# Nanobody design against a putative Thermomicrobium beta-N-acetylhexosaminidase

Target sequence: MELPASAWEHIRQRPGRGLVRLEHVFGTIEDPLLIAQDRNFPTRECYYRAASELGLPIAAYLKVVVDRGWHPARVVTAYPVDRLHRSEEPVWRREQ

Starting nanobody, numbered sequentially like the target: QVQLQESGGGLVQAGGSLRLSCAASGRTFSDYSMGWFRQAPGKEREFVATISKFRGSTYYTDSVKGRFTISRDNAKNTVYLQMNSLKPDDTAVYYCAATLYAIAGRLSERLYAYWGQGTQVTVSS

Structure prediction before any mutation:
């Protein structure tokens, strides 16, 4: 899995994302609170981690989207959200 | 799809070492995170270790931490489990498994799509 430089530049340039660092993106993929599948984008994996665990006062979660349609799979975007999208279903949750 | 084959199991005395290998074939190994599981007689299969496809991050169950090391060689399409300071409680069939998820923590067995046949490790006292 890769994070292309162009994807990282796109993430950093979006409004409201100035506090998101590369280590937050990596930390979300490697230790997520939950993983969801979007029925509208079957090759995408949506990794969610609580923003509070990342030390980010930005939203409830950081969401990181990985697309398996690429070889190797790629991080295509990351952004703060307060909830899963309606088209997404959790496929895994962290154990307490 | 990927096919997995474990090797390196056997009989070893307590305190000894053993290295398991899992060779992958069929498609690109770098697309997968790899895990080791084990099943002792009369017990449920349990998680041992993972190595992520993302940056090679590793995670271990508490009972093997500091004794076992998971590693991968993408050029050889192989994942390894180096087992040191073996104890009789480590006796089990060890399974290699592959998943498309990039987690470095414990992932549910059901999210591993491909499994090896298992290799027996027996640790005598």
């Amino acid at each position: 899995m890769e994070l292309p430089a162009s994807a990282w530049e796109h993430i950093r340039q979006r409004p409201g994302r100035g506090l998101v660092r590369l280590e937050h993106v990596f930390g979300t993929i490697e230790d997520p609170l939950l993983i969801a599948q979007d029925r509208n984008f079957p090759t995408r994996e949506c990794y969610y981690r609580a923003a509070s665990e990342l030390g980010l006062p930005i939203a409830a979660y950081l969401k990181v989207v990985v697309d398996r349609g690429w070889h190797p799979a790629r991080v295509v975007t990351a952004y703060p959200v307060d909830r899963l999208h309606r088209s997404e279903e959790p496929v895994w949750r962290r154990e307490q | 799809q990927v096919q997995l084959q474990e090797s390196g199991g056997g009989l070893v005395q307590a305190g000894g070492s053993l290295r398991l290998s899992c060779a992958a074939s069929g498609r690109t190994f770098s697309d997968y995170s790899m895990g080791w599981f084990r099943q002792a007689p009369g017990k449920e299969r349990e998680f041992v270790a993972t190595i992520s496809k993302f940056r090679g991050s590793t995670y271990y169950t508490d009972s093997v931490k500091g004794r076992f090391t998971i590693s991968r060689d993408n050029a050889k399409n192989t994942v390894y489990l180096q087992m040191n300071s073996l104890k009789p409680d480590d006796t089990a069939v060890y399974y290699c498994a592959a998943t498309l998820y990039a987690i470095a923590g414990r992932l549910s067995e059901r999210l591993y799509a491909y499994w090896g046949q298992g290799t027996q490790v027996t640790v005598s006292s």

All structures and binding effects here are computed predictions, not measurements.

## Mutant 1

F54H+S108D is predicted to destabilize the complex relative to the starting design, and the mutant has no reliable pose. In CDR2, F54 lies against target M1, F26, I29 and E30, a largely hydrophobic patch that may suit polar histidine less well. S108D adds a charge in CDR3, where serine only grazes target W92.

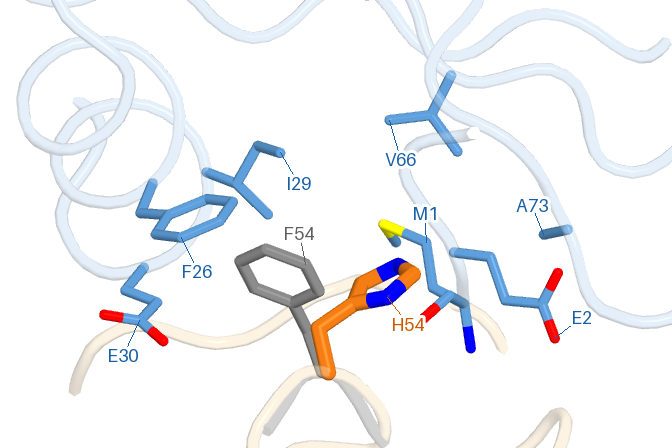
F54H overlaid on the earlier pose near target M1, F26, I29 and E30, with the old side chain gray, the new one orange and target residues blue. Throughout, dashed lines are the polar contacts of just the one model drawn; the text follows the consensus of the predictions, so the two can differ.

## Mutant 2

With A102S+R110W, the model predicts a less stable complex and cannot place the nanobody with confidence. A102 hydrogen-bonds to target Y47 through its backbone, which serine could also do. R110 hydrogen-bonds to the backbone of target V91, and a rigid tryptophan may be unable to reach the same partner.

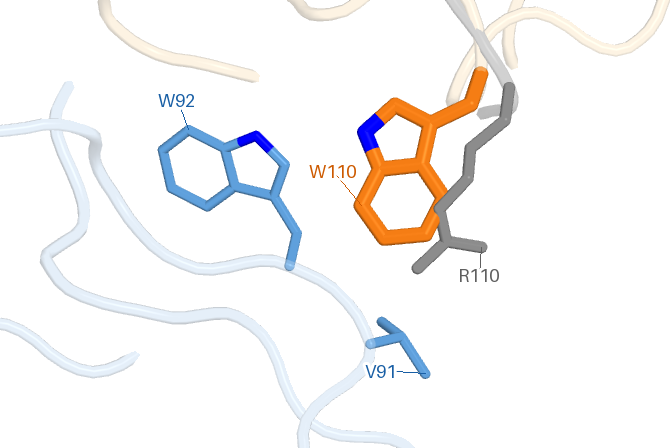
R110W overlaid on the earlier pose beside target V91 and W92.

## Mutant 3

K53Y+F54H+R55Y+R106I is predicted to destabilize the complex. The CDR2 swaps remodel the stretch covering target M1 and F26, while isoleucine cannot keep the salt bridge from R106 to target E95. No dependable pose emerges, but losing positive charge near an acidic surface is a plausible cost.

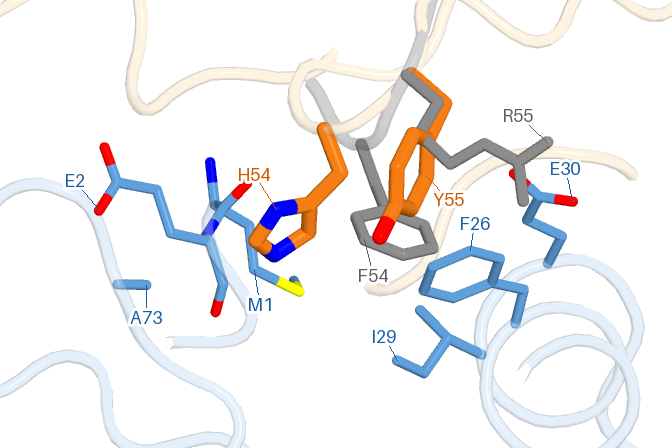
F54H and R55Y overlaid on the earlier pose near target M1, F26, I29 and E30.

## Mutant 4

For I103Q+L107Y, the prediction is destabilization, with the binding mode unresolved. I103 rests on target P32 and W92, and L107 also leans on W92. A polar amide and a bulkier ring may fit these nonpolar surfaces poorly. The starting design remains the best so far.

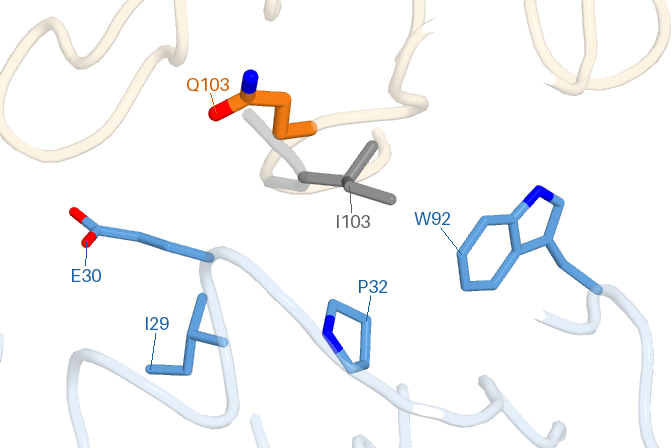
I103Q overlaid on the earlier pose near target P32 and W92.

## Mutant 5

S57R+I103G+G105R+L111T is predicted to stabilize the complex. R57 replaces serine's hydrogen bond to target E30 with a salt bridge and packing. R105 forms a salt bridge with target D31, where glycine merely brushed E30. G103 gives up isoleucine's packing on target P32 and W92, while T111 stays against W92.

Charge pairing probably contributes, though no swap is tested alone. All four carry forward in the new best design so far.

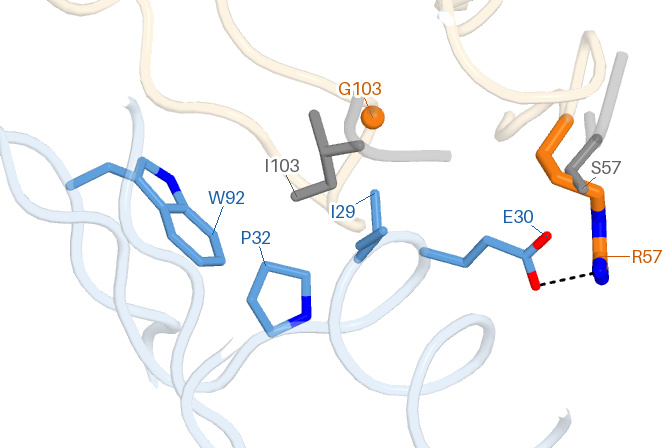
I103G and S57R with target I29, E30, P32 and W92.

## Mutant 6

Against that new baseline, R57S+L107P is predicted to destabilize the complex. S57 still hydrogen-bonds to target E30 but cannot form the salt bridge. P107 loses leucine's contact with target W92, and binder K53 loses a salt bridge to target E45. New contacts, from Y101 to target W92 and S108 to target E95, apparently do not compensate.

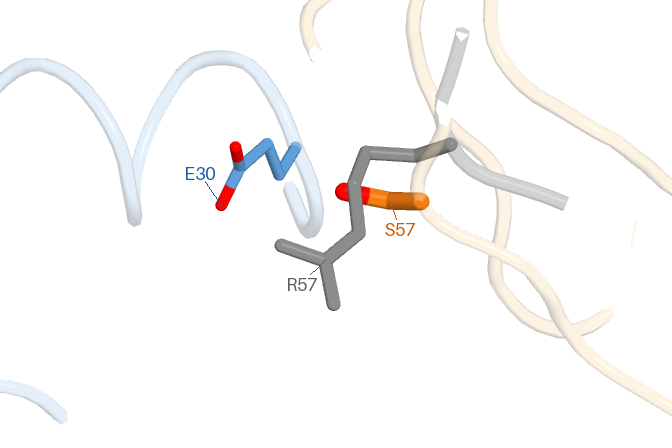
R57S beside target E30.

## Mutant 7

F54L+R55K+G103K+S108A is predicted to destabilize the complex sharply, leaving no trustworthy pose. Leucine removes the ring of F54 from the target's hydrophobic patch. Lysine keeps the charge of R55 but may not reproduce its contacts with target F26 and E30. K103 puts a long, charged chain near target P32, and A108 changes a marginal contact with W92.

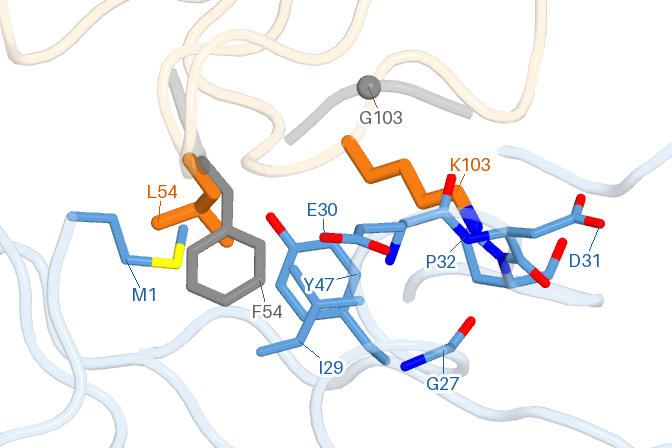
F54L and G103K overlaid on the earlier pose near target M1, I29, E30 and P32.

## Mutant 8

The prediction for S30T+D31N+Y59K+R106S is a large destabilization, with the nanobody's placement uncertain. Binder D31, in CDR1, hydrogen-bonds to target H71, and neutral asparagine may be a weaker partner. S30 and R106 hardly reach the target in the best design so far, and Y59 has no stable contact, so the contacts explain little of the drop.

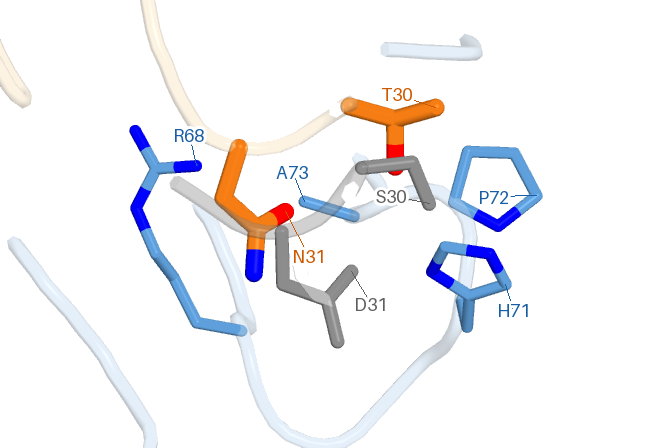
D31N and S30T with target R68, H71, P72 and A73.

## Mutant 9

T28N+R57H+R105N+L107I is predicted to leave the complex much less stable, without a credible pose. Mostly neutral histidine and uncharged asparagine replace the arginines paired with target E30 and D31, a likely cost. Isoleucine also reshapes the contact with target W92, while T28 only skims target H71 before the swap.

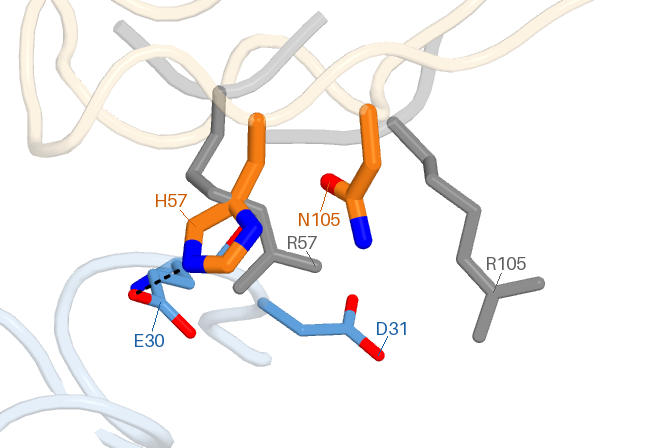
R105N and R57H with target E30 and D31.

## Mutant 10

F54Y+Y101F is predicted to destabilize the complex strongly, and the model settles on no clear pose. F54Y adds a hydroxyl at the hydrophobic patch around target M1 and I29. Y101F removes one from the ring lying on target I35, E45 and V91. Either site may be sensitive to even this small shift in size and polarity.

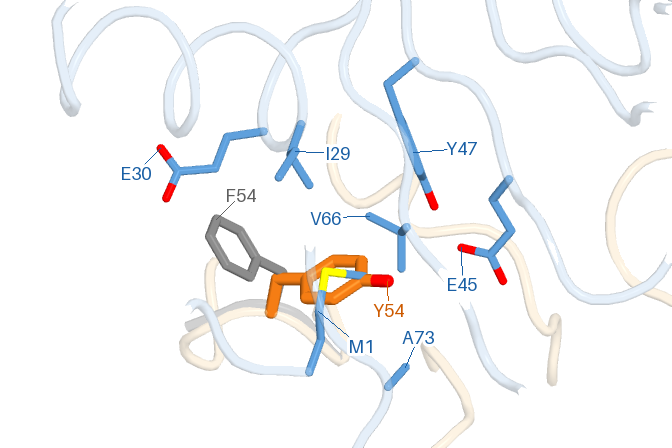
F54Y overlaid on the earlier pose near target M1, I29, E30 and Y47.

## Mutant 11

With L107T+S108R, the complex is predicted to be far less stable, and its geometry is unresolved. Shorter, more polar threonine may cover target W92 less well than leucine. Arginine adds bulk and positive charge near target R94, where the small S108 makes only a glancing contact with W92.

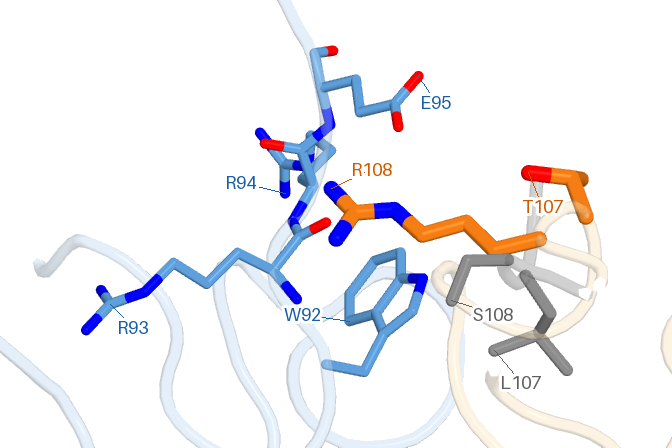
L107T and S108R overlaid on the earlier pose beside target W92, R93, R94 and E95.

## Mutant 12

G103A+A104V is predicted to stabilize the complex substantially. A103 sits against target P32, which glycine scarcely reached. V104 packs against target E30 and makes a backbone-to-backbone hydrogen bond with it, restoring a bond seen in the starting design.

Nearby, R105 gains its own backbone bond to target E30, Y101 reaches target W92 and A102 meets target M1. The salt bridge to target D31 now comes from R106 instead of R105. K53 loses its salt bridge to target E45, and F54 its contact with E30. The added nonpolar bulk may seat CDR3 more snugly. Both swaps carry forward in the best design so far.

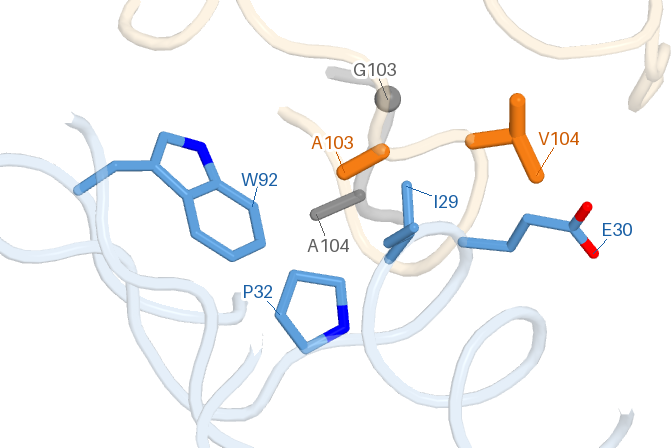
G103A and A104V with target I29, E30, P32 and W92.

## Mutant 13

Compared with that design, R55L+Y101F+V104A+R105G is predicted to destabilize the complex severely and yields no reliable pose. Leucine cannot keep the salt bridge from R55 to target E30, and Y101 loses its hydroxyl near target E45. A104 and G105 trim side chains resting on target E30 and D31, and may loosen the backbone pairing there.

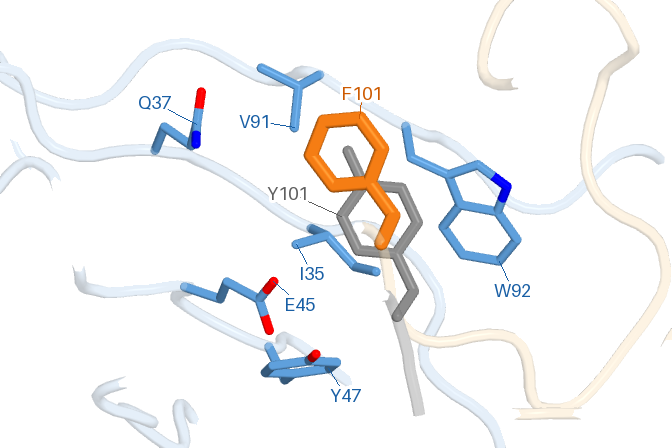
Y101F with target I35, E45, Y47, V91 and W92.

## Mutant 14

A large destabilization is predicted for R55L+R106H, with the binding mode left uncertain. R55 pairs with target E30 and lies on F26. R106 pairs with target D31, lies along R94 and shares a backbone hydrogen bond with E95. Histidine could ease the like-charge repulsion with R94, but the probable loss of both salt bridges may matter more.

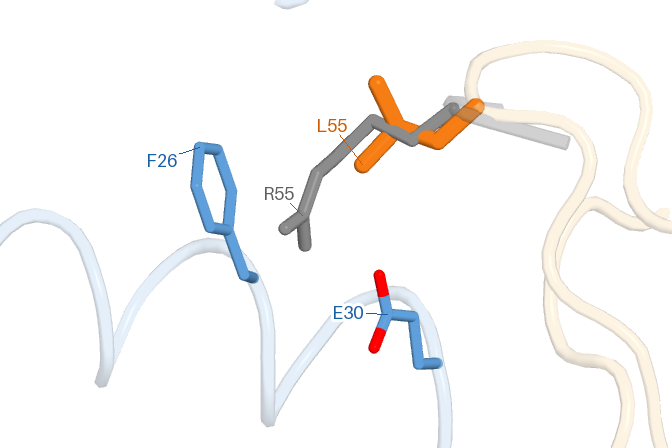
R55L overlaid on the earlier pose beside target F26 and E30.

## Mutant 15

Y101H+A103V+R106F+L107Y is predicted to destabilize the complex markedly. H101 gains a hydrogen bond to target E45 but leaves V91, and V103 adds contact with target W92. F106 stays on target R94 but loses the D31 salt bridge and the E95 backbone bond. Y107 and T111 both come off target W92, and R105 loses its backbone bond to target E30. These losses along CDR3 appear to outweigh the gains.

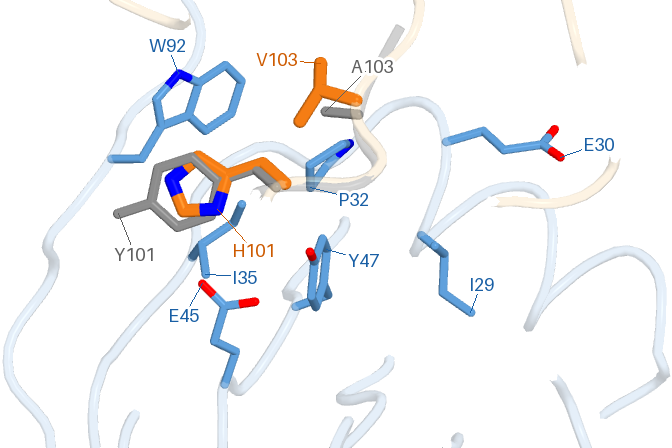
Y101H and A103V with target P32, I35, E45 and W92.

## Mutant 16

R55L+A103G is predicted to make the complex far less stable, with no convincing pose. Leucine removes the charge facing target E30, and glycine removes the methyl group on target P32. Every mutant containing R55L fares much worse, although that swap never appears alone.

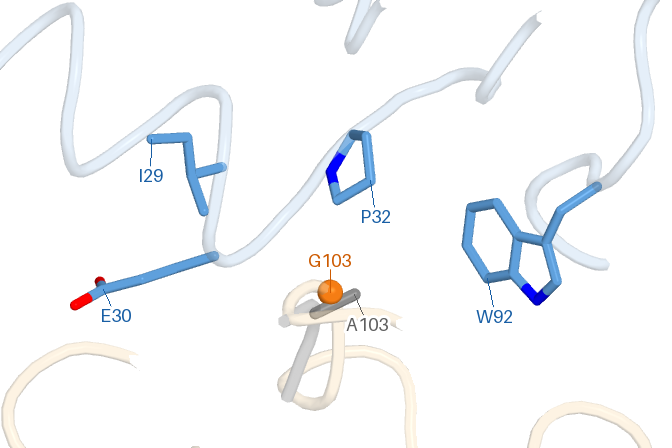
A103G with target I29, E30, P32 and W92.

## Final design

The best design overall is mutant 12, which differs from the start by S57R+I103A+A104V+G105R+L111T. It is predicted to form a far more stable complex, with moderate confidence in the modelled interface.

Final sequence: QVQLQESGGGLVQAGGSLRLSCAASGRTFSDYSMGWFRQAPGKEREFVATISKFRGRTYYTDSVKGRFTISRDNAKNTVYLQMNSLKPDDTAVYYCAATLYAAVRRLSERTYAYWGQGTQVTVSS

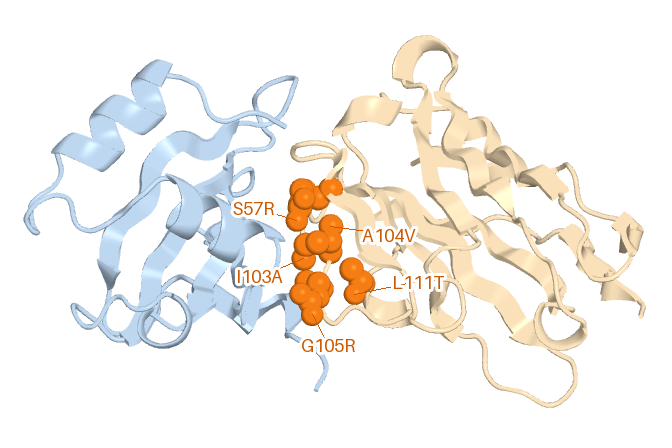
The whole final complex, with the target pale blue, the binder pale orange and side chains that differ from the start as orange spheres.

## What the predictions favor

The predictions favor arginines around the target's acidic pair: binder R55 and R57 at target E30, and R106 at target D31, with R105 alongside. Small nonpolar residues suit the middle of CDR3, where A103 meets target P32 and V104 joins R105 in backbone bonding to target E30.

Hydrophobic contacts flank this center. F54 covers target M1, F26 and I29, while Y101 spans target I35, E45, V91 and W92. L107 and T111 also rest on target W92. Binder D31 and A102 add hydrogen bonds to target H71 and Y47, respectively.

The predictions disfavor removing those arginines, placing long polar side chains at binder position 103, and replacing F54, Y101 or L107, even with similar residues. Because every mutant combines swaps, these preferences for individual positions remain inferences.